# Sixteen Residues' Worth of Chemistry at a Mixed Greasy and Charged Site: Variants of a Helical Minibinder

An exposed arginine stood in a loop of the target beside a strand carrying small and greasy side chains, so a binder here had to satisfy a positive charge and cover a nonpolar surface together. The target was a carboxypeptidase regulatory-like domain-containing protein from Planctomycetaceae. All structures and binding effects below were computed, not measured; they are plausible, but remain predictions.

Target sequence: MNSVRQTSLSLFARISMICGLVAFTGCGGSGDPIPMLVPVTGMVEYLGKPLAGAAVSFSPQQAAETGSQRTSLGRTDENGVFTLMYNADYEGAIIGSHIVRISKLEGTDEEPGGEMLPSKYNAQSTLTETVSADGTNDFFFQLKK

Starting binder: QKLSKEEKIELVIKYFRKYLPDYFKTFMESILQEIKENSDNEDEFDRNIEFLMKFFKDYLKKQ

Predicted starting complex, target first:
């Protein structure tokens, strides 16, 4: 009965979630405001082909009015398409300039999970994109060697 | 024994420390701190931790 190495995301954590909702009577208005978010989508190609299973991050270069400077995350599907998530509940990203990083780990026999893409797209990225309140935020990344 | 927010964050960092490139650690830690400070309640906190865990676990599976 001592299998406490189960993940912290076990069933009892989800039951706590339900109990938390019931217990929050009169508990409104204490959390931080969510910054204005706008939807962000895009596509990634590597060497002319859709890049599936890549991580895409948009990190704001300046904090939002709420003080948040939270990175939004997306993962490309089999067509190289991603949609950014700000958190578990909200899609999108903070308005403004972002540093973009794109990473895909590939395994080798000797170094499983090594970075497949050139460092100029991730660890040493200078890619920037501007997320606009009133424009289409659909970005196309054509990555090269 | 219910884990504190800090203990849950430490477990997430410990789990991913050896698998993620260094640049992921920096913004992952920033996201975790924001979750700790800005979640309205325990359920929102747990949901956001679960989201982050799922994102990186799926990414690390090399799909």
């Amino acid at each position: 009965m001592n299998s406490v190495r189960q993940t912290s995301l076990s069933l009892f954590a989800r039951i706590s979630m339900i109990c938390g909702l019931v217990a929050f009577t009169g508990c409104g208005g204490s959390g931080d405001p969510i910054p204005m978010l706008v939807p962000v989508t895009g596509m990634v190609e590597y060497l002319g082909k859709p890049l599936a299973g890549a991580a895409v991050s948009f990190s704001p270069q300046q904090a939002a009015e709420t003080g948040s400077q939270r990175t939004s995350l997306g993962r490309t599907d089999e067509n190289g398409v991603f949609t950014l998530m700000y958190n578990a509940d909200y899609e999108g990203a903070i308005i403004g300039s972002h540093i973009v990083r794109i990473s895909k780990l590939e395994g080798t026999d000797e170094e499983p999970g090594g970075e497949m893409l050139p460092s100029k797209y991730n660890a040493q990225s200078t890619l920037t994109e501007t997320v606009s309140a009133d424009g289409t935020n659909d970005f196309f990344f054509q990555l090269k060697k | 024994q219910k884990l504190s927010k800090e203990e849950k964050i430490e477990l997430v960092i410990k789990y991913f420390r050896k698998y993620l490139p260094d640049y992921f650690k920096t913004f992952m830690e920033s996201i975790l701190q924001e979750i700790k400070e800005n979640s309205d309640n325990e359920d929102e906190f747990d949901r956001n931790i679960e989201f982050l865990m799922k994102f990186f676990k799926d990414y690390l599976k090399k799909q």

The arginine was R70. Around it lay the target's A55, S57, T71, L73 and G74, with M85, N87 and A88 on one side and R101, S103 and L105 on another. The binder met this surface with helices 2 and 3. In the starting design, binder E34 paired with R70, while F51, F55 and Y59 covered less polar ground. This design was the first running best; each variant was compared with the running best of its moment.

## 1. F24W and D43H

Logged: F24W with D43H. Predicted affinity for the target worsened greatly, and the running best was kept. F24, on helix 2, had packed against the target's A55 and S103; D43, on helix 3, had no steady contact. The model did not settle on a reliable placement for the variant, so its new contacts cannot be read. Tryptophan's extra bulk may have suited the small A55 and S103 poorly, but that is only an inference, and D43H was not tested apart.

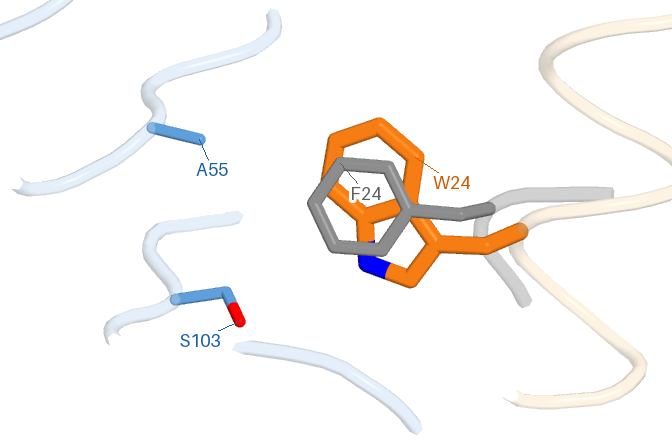
Close-up of F24W laid onto the earlier design's pose, with the old side chain gray, the new one orange, and target residues A55 and S103 blue. The close-ups each come from a single predicted structure, whose polar contacts are dashed; the discussion ignores those that don't recur across predictions.

## 2. Y19R and E34N

On this prediction, Y19R with E34N made binding stronger, and both mutations were carried forward. Y19, on helix 1, had only grazed the target's L105, and R19 made no steady contact. On helix 2, E34 had held R70 by a salt bridge; N34 kept the packing and replaced the charge pairing with a hydrogen bond. The binder also shifted: Y23 gained a hydrogen bond to E115, while D40 lost its bond to the backbone of G31. The new Y23 contact may have helped, though the contacts do not separate the two mutations.

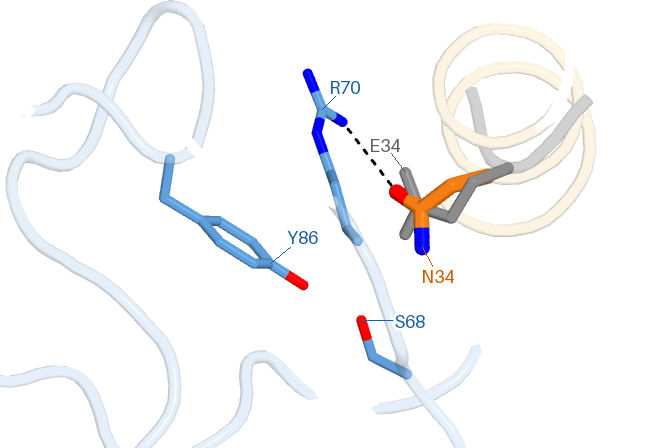
Close-up of E34N with target residues S68, R70 and Y86.

## 3. F27L and N38D

The binder was changed by F27L and N38D. What followed for predicted binding was a large enhancement, and both mutations joined the running best. F27, on helix 2, had packed on the target's S57, T71 and L73; the smaller L27 kept only T71. N38, near the end of that helix, had bonded to the backbone of D32, whereas D38 placed a like charge near it. Neither local change looks like an obvious gain. Elsewhere, F24 packed on A55 and K62 formed a salt bridge with D109, which may have compensated, but the cause remains unresolved.

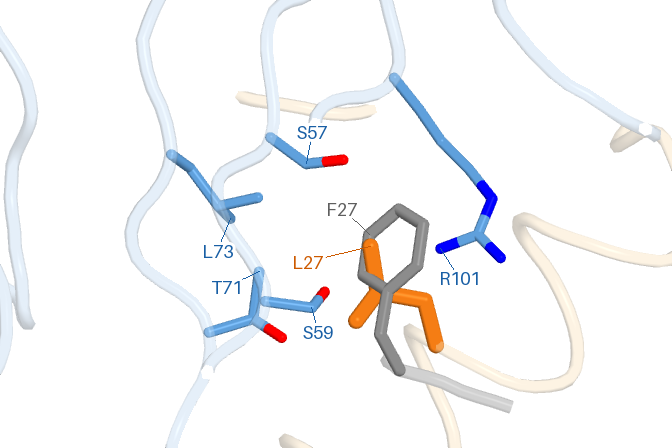
Close-up of F27L with target residues S57, S59, T71, L73 and R101.

## 4. I35D and D58Y

When introduced into this binder, I35D and D58Y together greatly impaired predicted binding to the target, so neither was kept. I35, on helix 2, had lightly touched R70, and D35 gained a salt bridge with it. D58, on helix 3, had packed on and paired with R75; Y58 packed on R75 and G53 but carried no charge. The pose moved, and Y59 lost its contacts with S103. Losing the acidic partner of R75 may have outweighed the new pairing at R70.

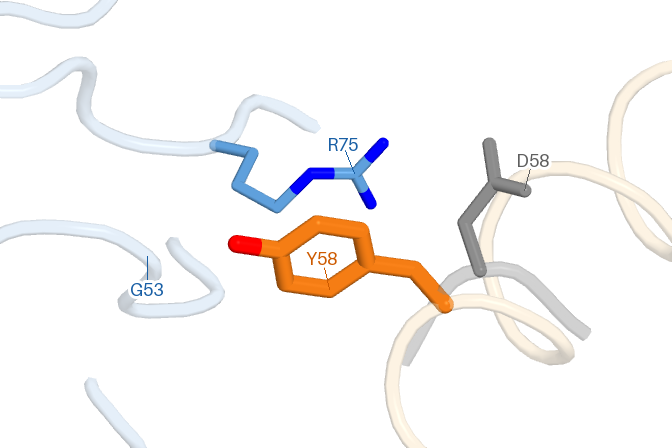
Close-up of D58Y, with the old binder laid onto the new pose, and target residues G53 and R75.

## 5. L27F and E37D

Binding verdict, L27F with E37D in the binder: much worse, as predicted, and the running best stood. F27 recovered packing on the target's S57, T71 and L73, where L27 had touched only T71. E37, also on helix 2, had lain at the fringe of D32, and the shorter D37 stayed there. The pose shifted and the K62 salt bridge with D109 disappeared, although D38 now paired with R70. More aromatic contact at position 27 therefore did not bring a better prediction; the larger ring may have disturbed the fit elsewhere.

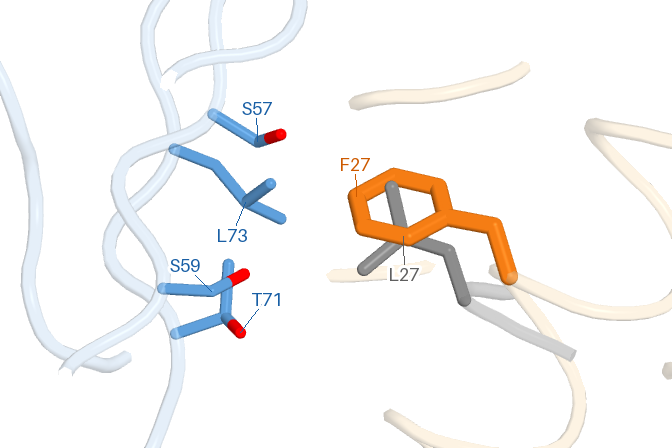
Close-up of L27F with target residues S57, S59, T71 and L73.

## 6. F51M and F55G

Carrying F51M and F55G, the binder was predicted to attach to the target much less firmly, and both were dropped. These helix 3 positions had covered neighboring patches: F51 lay on M85, N87 and A88, and F55 on A55, L73 and G74. The variant had no dependable modelled placement, so no replacement contacts can be described. Glycine has no side chain with which to cover a nonpolar patch, which probably contributed, but the share due to F51M is unknown.

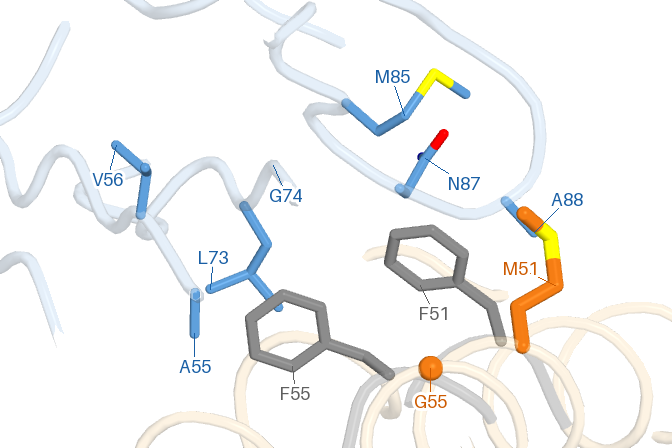
Close-up of F51M and F55G laid onto the earlier design's pose, with target residues A55, V56, L73, G74, M85, N87 and A88.

## 7. I31V and F51Y

Logged: I31V with F51Y. Predicted affinity for the target worsened, and the running best was retained. On helix 2, I31 had packed on the target's L73; the shorter V31 only brushed R70 and T71. On helix 3, Y51 kept every contact F51 had made, with M85, N87 and A88. The lost greasy contact at L73 may explain part of the decline, while the added hydroxyl at position 51 had no visible payoff. The mutations were not separated.

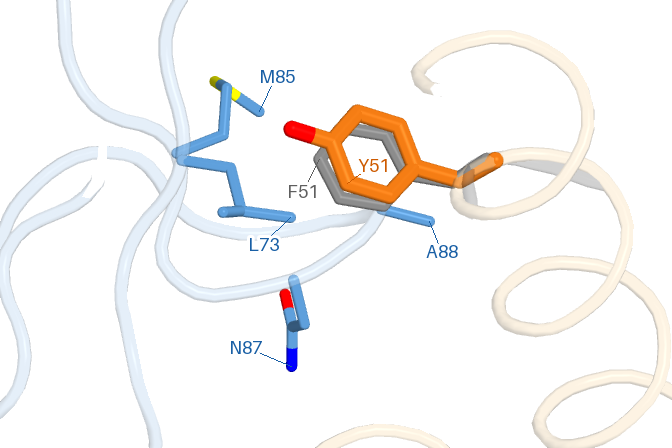
Close-up of F51Y with target residues L73, M85, N87 and A88.

## 8. D58I and K62A

On this prediction, D58I with K62A made binding much weaker, and neither mutation advanced. D58 had packed on the target's R75 and formed a salt bridge with it; I58 kept the packing alone. K62, in the loop after helix 3, had packed on T108 and D109 and paired with D109, but A62 made no steady contact. Both replacements removed a charge that had faced its opposite, a plausible reason for the drop. The pose also shifted, and Y23 no longer packed on R101.

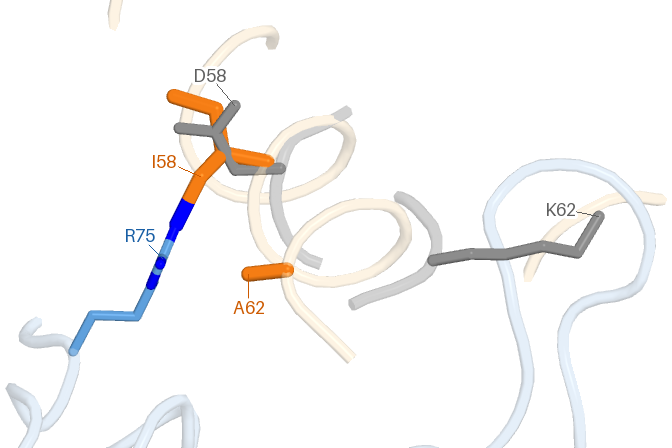
Close-up of K62A and D58I, with the old binder laid onto the new pose, and target residue R75.

## 9. Y23H and D58E

The binder was changed by Y23H and D58E. What followed for predicted binding was a large impairment, and the running best was unchanged. Y23, near the start of helix 2, had packed on R101, N122 and A123 and bonded to S103 and E115. H23 kept both hydrogen bonds but lost R101. E58 preserved the packing and salt bridge with R75. The smaller histidine ring may have covered R101 less well, but so large a drop is not explained by these mostly preserved contacts.

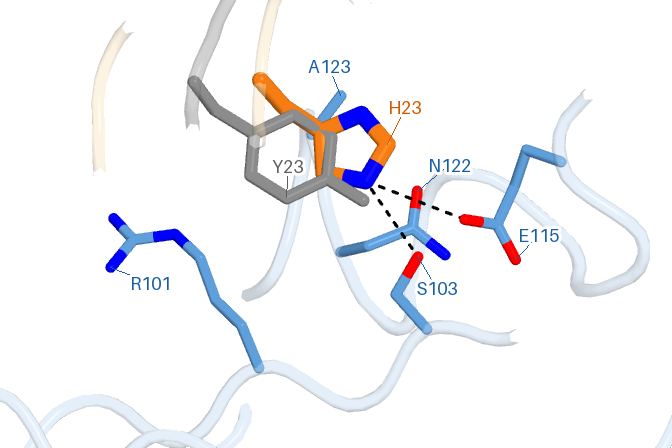
Close-up of Y23H with target residues R101, S103, E115, N122 and A123.

## 10. Y59E and K62R

When introduced into this binder, Y59E and K62R together greatly impaired predicted binding to the target, so the running best remained. Y59, late in helix 3, had packed on A55, S103 and L105 and bonded to S103. E59 instead paired with R75 and bonded to the backbone of L105, keeping only the L105 packing. R62 just skimmed L105 and E106, without K62's salt bridge to D109. An acidic chain probably could not replace the aromatic cover over A55, even with a new charge pair.

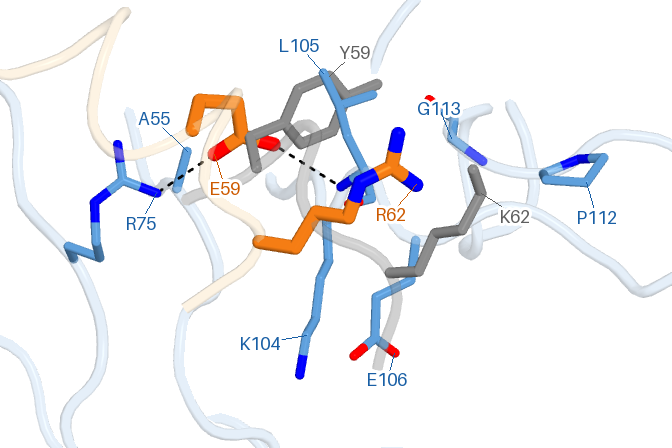
Close-up of Y59E and K62R with target residues A55, R75, K104, L105, E106, P112 and G113.

## 11. Y59P and Q63S

Binding verdict, Y59P with Q63S in the binder: much worse, as predicted, with neither carried forward. P59 packed on the target's G53 and R75, giving up Y59's contacts with A55, S103 and L105. Q63, at the binder's end, had lightly met G53, R75 and K104; S63 had no steady contact. F24 and P21 gained packing on L105, but that did not rescue the prediction. Proline lacks tyrosine's aromatic ring and hydroxyl, so it probably could not serve the same surface.

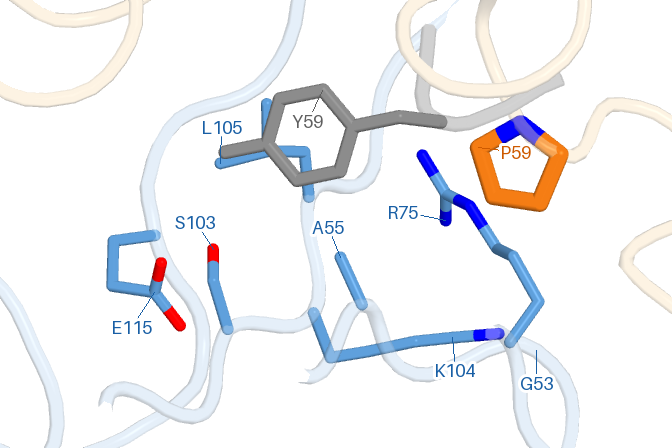
Close-up of Y59P with target residues G53, A55, R75, S103, K104, L105 and E115.

## 12. L27Q and K62R

Carrying L27Q and K62R, the binder was predicted to attach to the target with about equal firmness, and the running best was left as it was. L27's packing on T71 gave way to hydrogen bonds from Q27 to S57 and S59. R62 lost the salt bridge with D109 but packed on L105, G107, T108 and P112, and its side chain bonded to the backbones of E106 and G113. F24 lost S103. Polar glutamine plausibly suited the two serines, with gains and losses roughly balancing.

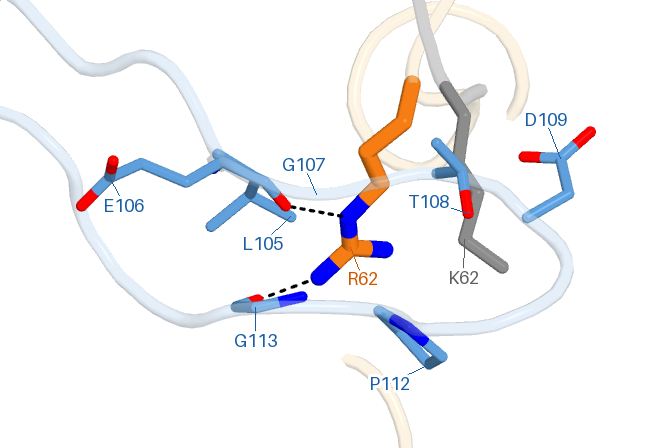
Close-up of K62R with target residues L105, E106, G107, T108, D109, P112 and G113.

## 13. Y23T and E37W

Logged: Y23T with E37W. Predicted affinity for the target worsened, and both mutations were set aside. T23 kept only the packing on A123, losing Y23's contacts with R101 and N122 and its hydrogen bonds to S103 and E115. E37 had met D32 only lightly, and W37 did no more. The loss of a broad aromatic side chain at position 23 is the likelier cause, though E37W was present too.

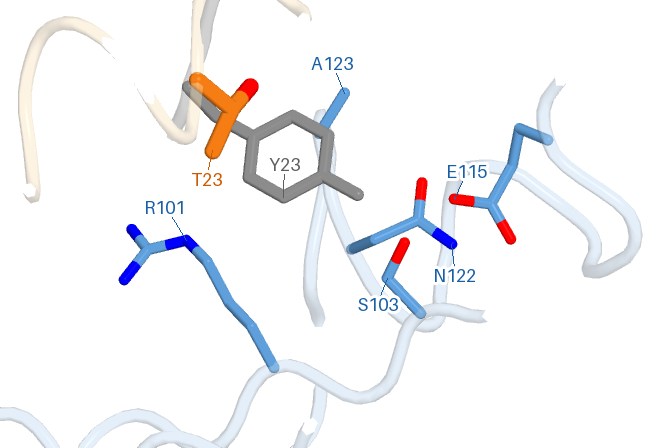
Close-up of Y23T with target residues R101, S103, E115, N122 and A123.

## 14. N34A and L52F

On this prediction, N34A with L52F made binding much weaker, and the running best held. N34 and A34 both packed on the target's R70, but alanine had no polar side-chain group to offer it. L52, on helix 3, had slightly touched L73; F52 had no steady contact. The pose shifted, and F24 lost A55 while K62 lost D109. Those distant losses may matter as much as the local changes.

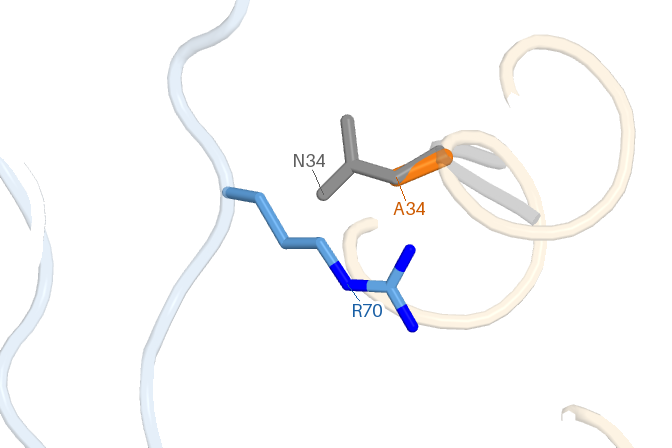
Close-up of N34A, with the old binder laid onto the new pose, and target residue R70.

## 15. L27F and I31T

The binder was changed by L27F and I31T. What followed for predicted binding was a large impairment, and neither mutation was kept. F27 packed on T71 and added L73, but I31's own packing on L73 vanished, as T31 made no steady contact. N34 also lost R70, and K62 lost D109. Threonine is more polar than isoleucine, which may have suited L73 poorly; the contribution of F27 remains uncertain.

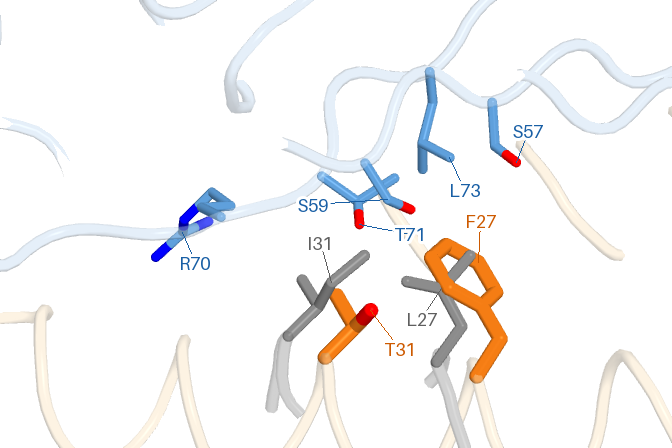
Close-up of L27F and I31T with target residues S57, S59, R70, T71 and L73.

## 16. Y23W and N48D

When introduced into this binder, Y23W and N48D together improved predicted binding to the target, and both entered the running best. W23 gave up Y23's hydrogen bonds to S103 and E115 but packed on S103 as well as R101, N122 and A123. On helix 3, D48 kept N48's bond to the backbone of A88, then added packing on N87 and a salt bridge with R70. The new opposite-charge pair is a plausible benefit, although the two mutations were not separated.

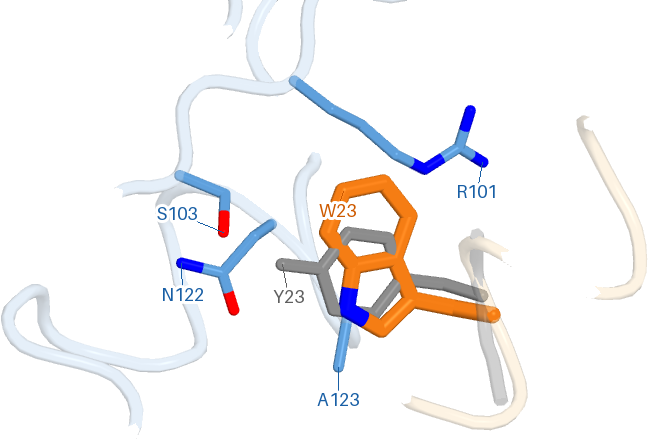
Close-up of Y23W, with the old binder laid onto the new pose, and target residues R101, S103, N122 and A123.

## The overall best design

The variant with Y23W and N48D was the overall best, with predicted binding much stronger than the start. It also carried Y19R, E34N, F27L and N38D.

Final binder: QKLSKEEKIELVIKYFRKRLPDWFKTLMESILQNIKEDSDNEDEFDRDIEFLMKFFKDYLKKQ

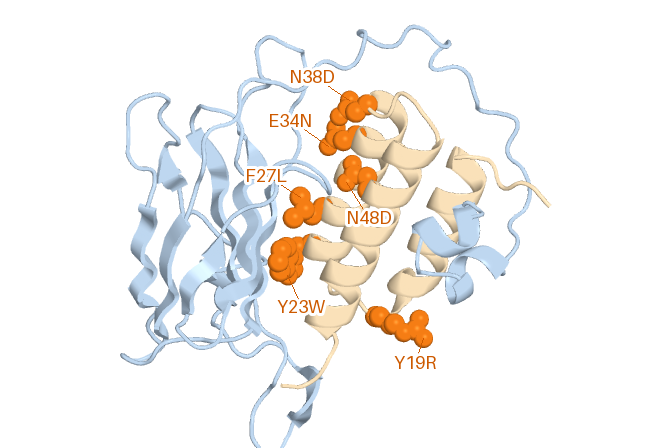
The whole final complex, with the target pale blue, the binder pale orange, and side chains that differ from the start shown as orange spheres.

## What this target wants from a binder

The predictions favored an aromatic and greasy core with charges placed at its edges. On helix 3, F51 covered M85, N87 and A88, F55 covered A55, L73 and G74, and Y59 covered A55, S103 and L105. Every variant changing these positions fared worse, though always with a second mutation present. Proline or an acidic side chain at 59 was especially unpromising.

On helix 2, position 23 favored a large aromatic: tryptophan appeared in an improved variant, while histidine and threonine appeared in weaker ones. Isoleucine at 31 looked preferable to valine or threonine against L73. At 27, leucine and glutamine were both tolerated, whereas returning to phenylalanine accompanied large losses twice, despite added contacts.

For charge, the predictions favored D48 beside R70 and D58 beside R75. Replacing D58 with tyrosine, isoleucine or even glutamate coincided with large losses, so opposite charge alone was not a sufficient guide. N34 suited R70 better than alanine did, with the same caution about paired mutations. K62 mattered less clearly: its salt bridge with D109 was absent from the best design. What to avoid, then, is stripping aromatic cover from helix 3, shrinking position 23, or judging a mutation by its contact count alone.